Q: The target is Essential protein Yae1, N terminal, from Candidatus Kentron sp. MB.

Target sequence: MDGHMDGKKEGMEEGIKKGFEKGIEKGIEKGIEKGIEKGIEKGKEEGIILTAKLMKQAGEPVEKIAAYTQLTPEEIERLV

Starting minibinder sequence: SKKLRKLLQKKILKEIKKKMLKIAAGLGDPDFQEVVKALVGTINDPTPNAVNLLKLIIKEMEKEAEKVKKDVRKKAEKKIKKLKKEVKELEKLI

The predicted pose of the binder on its target:
Amino acid sequence: MDGHMDGKKEGMEEGIKKGFEKGIEKGIEKGIEKGIEKGIEKGKEEGIILTAKLMKQAGEPVEKIAAYTQLTPEEIERLV
Amino acid sequence: SKKLRKLLQKKILKEIKKKMLKIAAGLGDPDFQEVVKALVGTINDPTPNAVNLLKLIIKEMEKEAEKVKKDVRKKAEKKIKKLKKEVKELEKLI
């Protein structure tokens, strides 16, 4: 009887610990995934702007820049 | 001849584009590599605007090279110096 109660208590305590550790792992994984996704999106935006700036400096027509970058002519005009 | 000159222009442009992509990859920034890939992808013909864009890409590669470790930077700068000569050669043919 005591061996049954001890084994059951240890099994439940291990189950709670594993559930807590798994919850922490999932929270960290989700935070990393969100951080990577935000970093990729920011990097893509900066890359599009640089691409448009260089095409503009090279003398490319606005219509070509818009087609390649998906920026509007107004957005391209505002680039320095 | 006129035909030979155009063939040489296209060959040099193709080699410049290939080398630019390799240099950008060696610098180790995936976002910058995608910028160079996109810009190179806009260049299909050896025109004065294409040469201007190639020169601007080189300037950006030099800026990016300043961000990397000394040994990588030195290798990139050596390749960029050769690339500059090829762009100059293309410019003379245009």

A: All structures and outcomes here are computed predictions, not measurements.

Q: What happens with A38E+L39I? In the binder's second helix, A38 grazes target T51, and L39 rests on target T51 and L54.

A: The pair is inferior by the score to the start, which remains the current lead. No reliable binding mode is predicted. A charge beside T51 or a reshaped hydrophobic side chain may fit poorly, but their effects can't be separated.

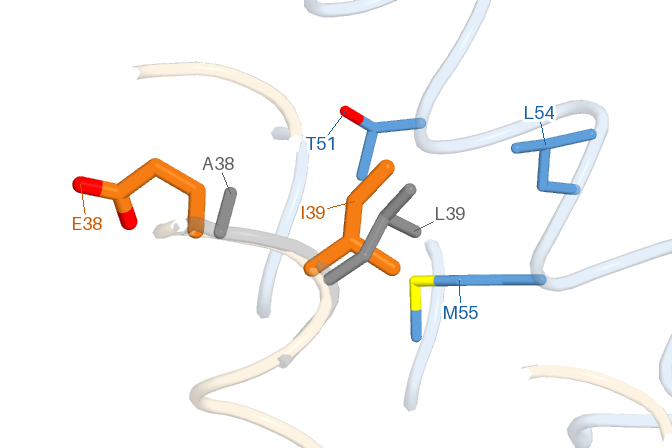
A38E+L39I is overlaid on the earlier pose near target T51, L54 and M55, with old side chains gray, new ones orange and target residues blue. The close-ups each come from a single predicted structure, whose polar contacts are dashed; the discussion ignores those that don't recur across predictions.

Q: And N52D+L56N, in the third helix? N52 meets target A58, while L56 lies against target L54, Q57 and A58.

A: By the score it is inferior, and its placement is uncertain. Losing leucine's nonpolar cover, adding a charge, or both could be responsible.

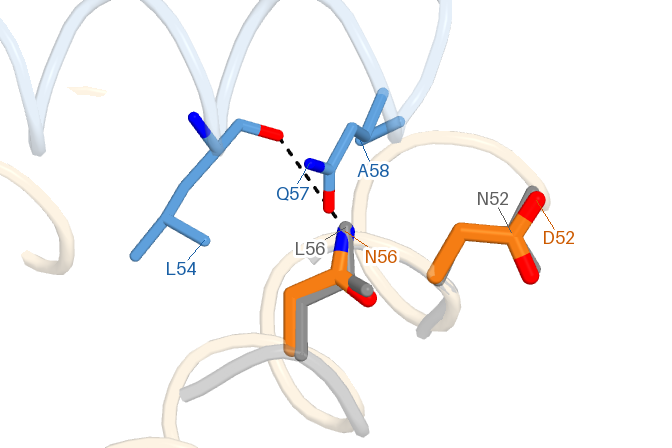
N52D+L56N appears with target L54, Q57 and A58.

Q: What about L39V+L53D? Both leucines touch target L54, and third-helix L53 also reaches target A58.

A: This variant is also inferior, with no dependable pose. Valine shortens one hydrophobic contact and aspartate puts charge into another, so either might disrupt the packing.

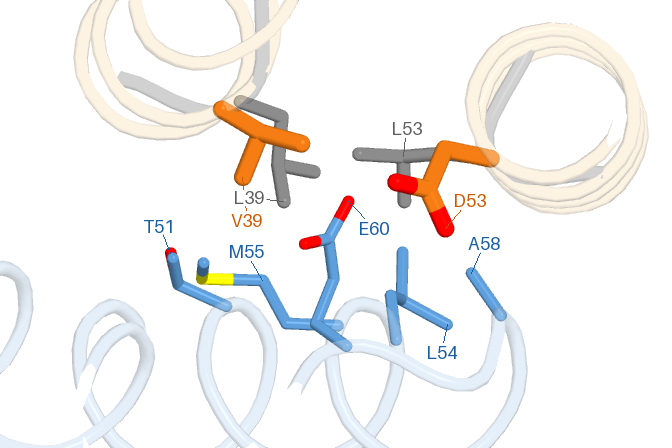
L39V+L53D is superimposed on the earlier pose beside target L54, A58 and neighbors.

Q: Binder E60, in the third helix, lies against target L50 and L54. How does E60K do?

A: The score marks it inferior, and the binder has no settled position. Lysine reverses the charge, but contacts with two leucines don't explain a preference for glutamate.

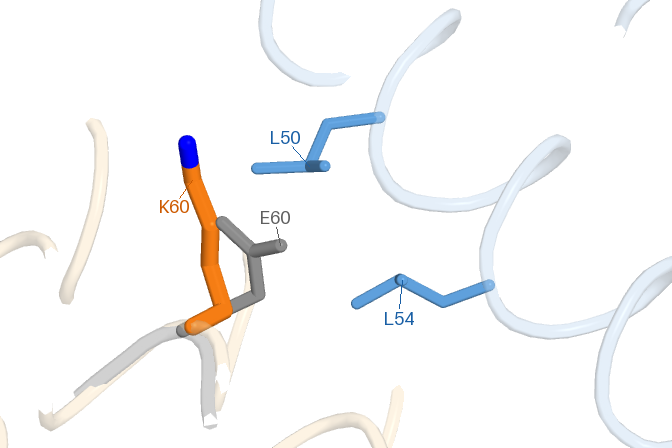
E60K is shown with target L50 and L54.

Q: How about L53I alone, where leucine touches target L54 and A58?

A: It is inferior to the current lead, and no trustworthy pose emerges. Isoleucine is similarly hydrophobic but branches nearer the backbone, which suggests that shape matters here.

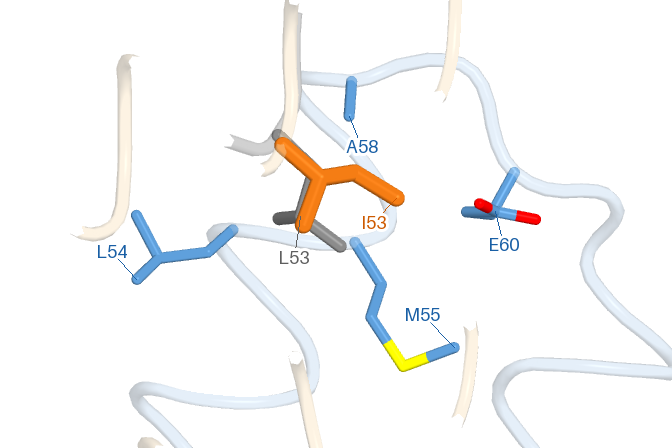
L53I sits near target L54, M55, A58 and E60.

Q: G41, in the second helix, only brushes target Y68. What does G41N do?

A: It is superior by the score and becomes the current lead. N41 still only brushes Y68, so the contacts don't explain the gain. Replacing a flexible glycine may steady the helix.

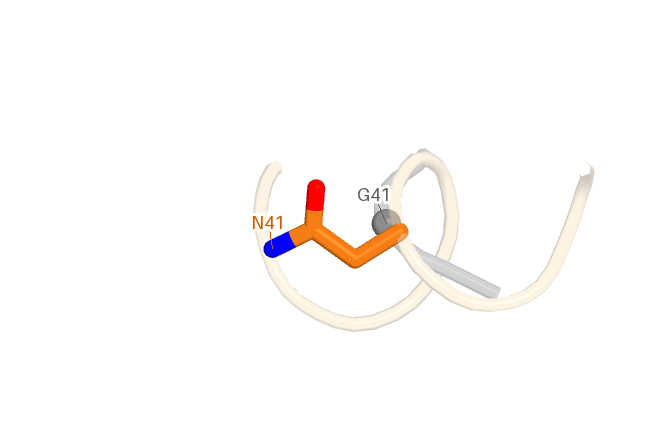
G41N is shown with no target residue close enough to draw.

Q: How does V35R+N41Y fare? Second-helix V35 nestles against target G47 and L50, and N41 skims target Y68.

A: It is far inferior, with no reliable placement. Target glycine lets a compact side chain approach closely, so long, charged arginine may not fit, though the bulky tyrosine could also contribute.

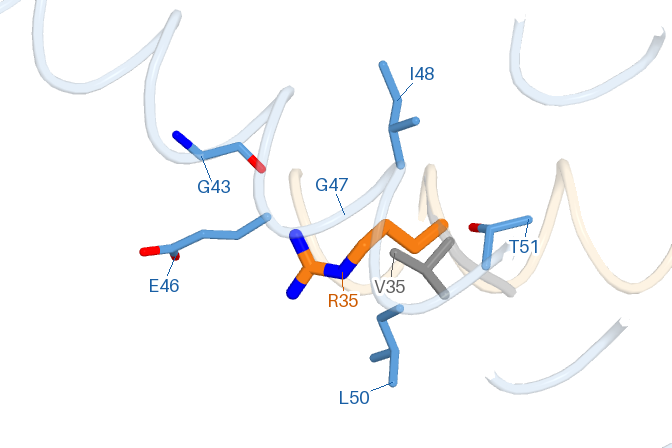
V35R is overlaid on the earlier pose among target G47, L50 and nearby residues.

Q: What of D31E+L53E? Second-helix D31 contacts target G43, and L53 covers target L54 and A58.

A: The score finds this much inferior, and the pose is uncertain. Burying glutamate against nonpolar residues is a plausible cost, but the longer side chain at 31 isn't tested separately.

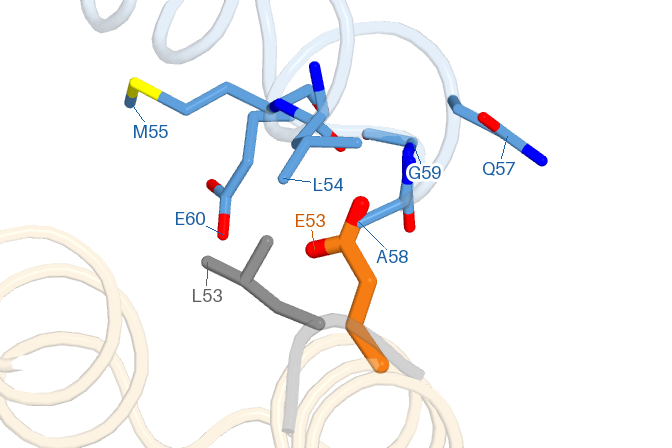
L53E is placed on the earlier pose near target L54, A58 and their neighbors.

Q: In the current lead, binder E60 touches target L54. What comes of E60M?

A: The result is far inferior by the score, without a dependable pose. Methionine would seem to suit a leucine neighbor, so the contacts offer no explanation. Glutamate's charge may matter in some other way.

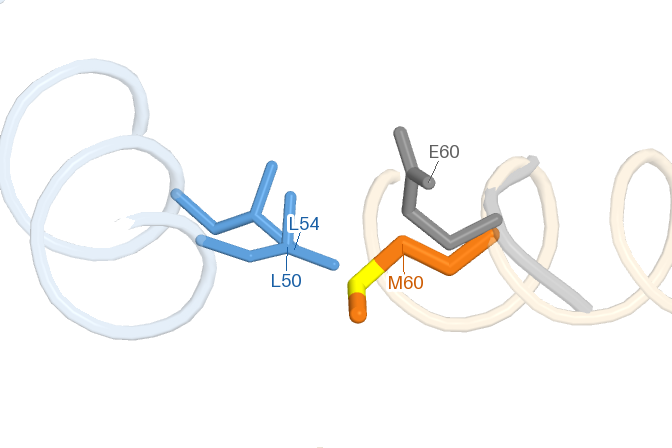
E60M is superimposed on the earlier pose beside target L50 and L54.

Q: Binder N44, in a loop, lightly touches target Y68. What about N44E?

A: The two designs are about level, so the current lead keeps N44. E44 makes no lasting target contact, suggesting that the original touch contributes little.

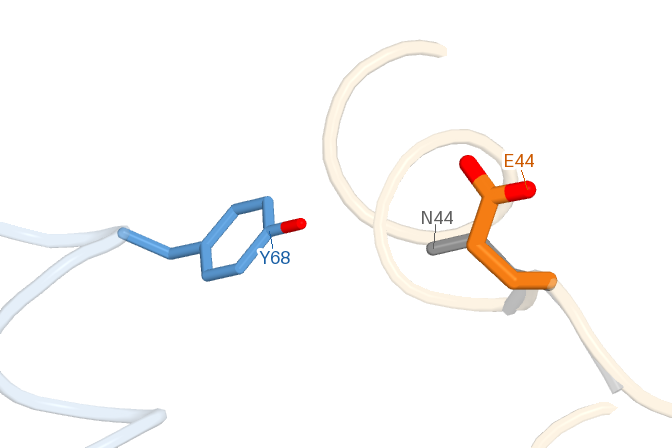
N44E is drawn with target Y68.

Q: And N52M+L56W? N52 adjoins target A58, and L56 spans target L54, Q57 and A58.

A: This pair is inferior by a wide margin, and its binding mode is unresolved. Tryptophan may crowd the target helix, or methionine may lose a useful polar group.

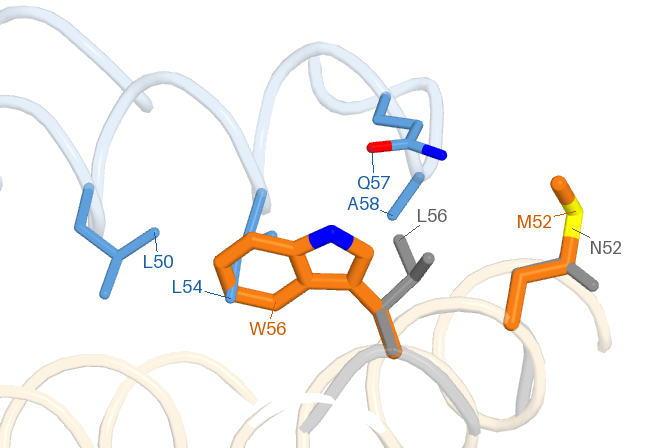
N52M+L56W is overlaid on the earlier pose against target L50, L54, Q57 and A58.

Q: Third-helix N49 just reaches target A58 and the loop residues G59 and E60. How does N49I turn out?

A: It is far inferior by the score, with no convincing pose. Isoleucine may be too large for this spot at the target helix's end.

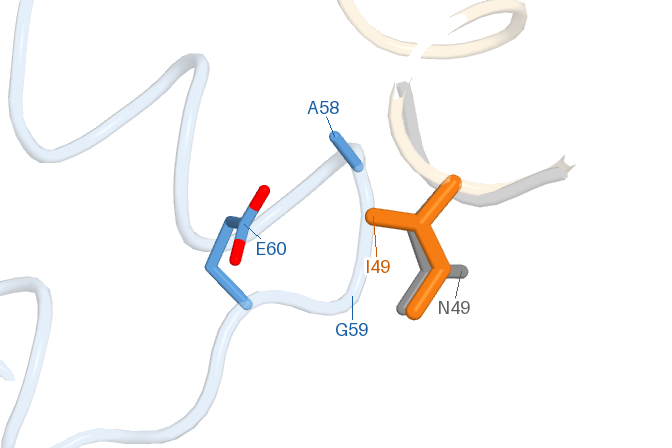
N49I is laid over the earlier pose by target A58, G59 and E60.

Q: What happens with D31N+N49V? D31 sits against target G43, and N49 skims target A58, G59 and E60.

A: The pair is far superior by the score and becomes the current lead. N31 keeps the G43 contact, V49 settles against all three of its target neighbors, and binder N52 gains a hydrogen bond to the backbone of target A58. Valine, one carbon smaller than isoleucine, may fit better, while asparagine removes a charge beside G43. Neither replacement can take the credit alone.

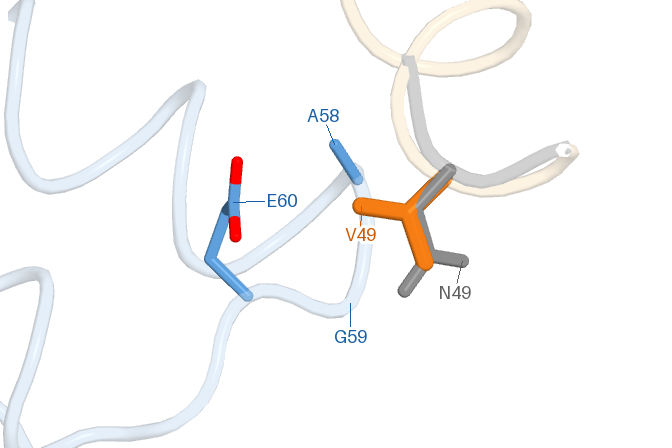
N49V is shown against target A58, G59 and E60.

Q: How does E60R compare, at the binder glutamate touching target L54?

A: It is greatly inferior, and the prediction can't place it reliably. Lysine, methionine and arginine all remove the negative charge and all lose ground. That charge may be useful, though the contacts reveal no partner for it.

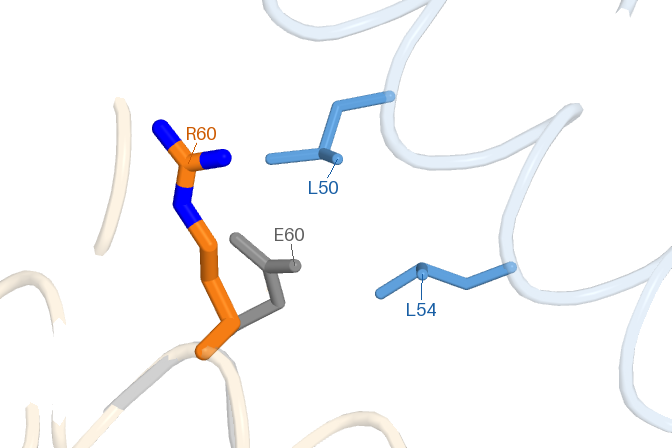
E60R is overlaid on the earlier pose near target L50 and L54.

Q: What about L53V+L56N? Both leucines lie on target L54 and A58, with L56 also meeting target Q57.

A: By the score this is far inferior, again with an uncertain pose. Both replacements reduce nonpolar surface, probably leaving L54 and A58 less well covered.

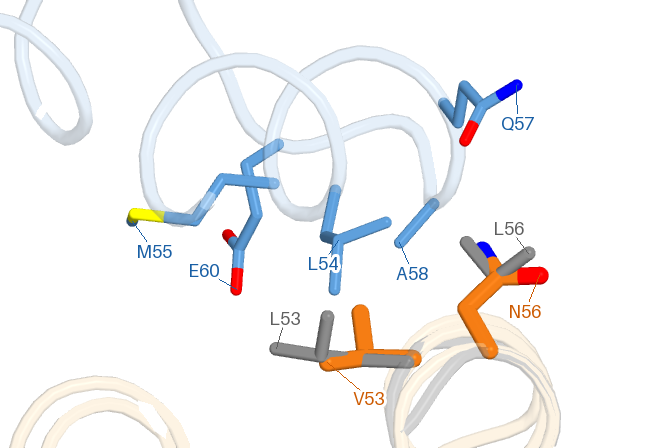
L53V+L56N is superimposed on the earlier pose around target L54, Q57, A58 and neighbors.

Q: And L4E+A38T? L4, in the first helix, has no steady target contact, while A38 grazes target T51.

A: This one is superior by the score and becomes the current lead. E4 stays off the target, but T38 now fits against T51. Binder L39 also gains target M55, and binder E60 regains target L50. Threonine may fill a small gap without the length or charge of the glutamate tried earlier, although L4E could contribute indirectly.

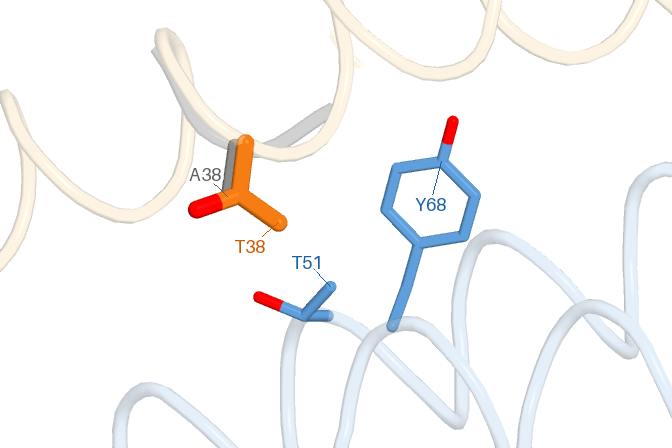
A38T appears with target T51 and Y68.

Q: Which design is best overall?

A: The one carrying L4E+D31N+A38T+G41N+N49V. It is far superior to the start by the score, and its interface is predicted with confidence.

Final sequence: SKKERKLLQKKILKEIKKKMLKIAAGLGDPNFQEVVKTLVNTINDPTPVAVNLLKLIIKEMEKEAEKVKKDVRKKAEKKIKKLKKEVKELEKLI

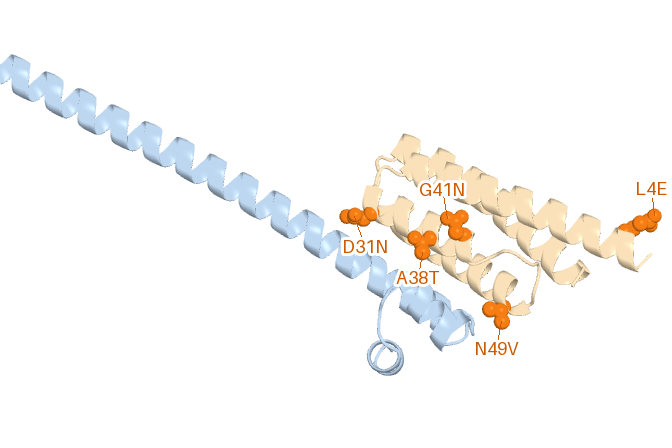
The final complex shows the target in pale blue, the binder in pale orange, and side chains that differ from the start as orange spheres.

Q: What does this target want from a binder?

A: The predictions favor two helices covering the target's largely nonpolar stretch from G43 to A58. On one, binder N31 meets target G43, compact V35 fits target G47 and L50, and small T38 touches target T51. Binder L39 covers target T51, L54 and M55, while binder T42, never varied, contacts target M55 and Y68 and hydrogen-bonds to the target's K64 backbone.

On the other, the predictions favor leucines at 53 and 56 over target L54 and A58, asparagine at 52, and valine at 49 by the target loop. Binder position 60 does best as glutamate despite its leucine neighbors. At the edge, asparagine is preferred to glycine at 41.

They disfavor isoleucine at 49 or 53, and lysine, methionine or arginine at 60. New charges, much larger side chains or shortened leucines in the central patch also look best avoided, though that evidence, like the support for N31, T38 and V49, comes from paired replacements.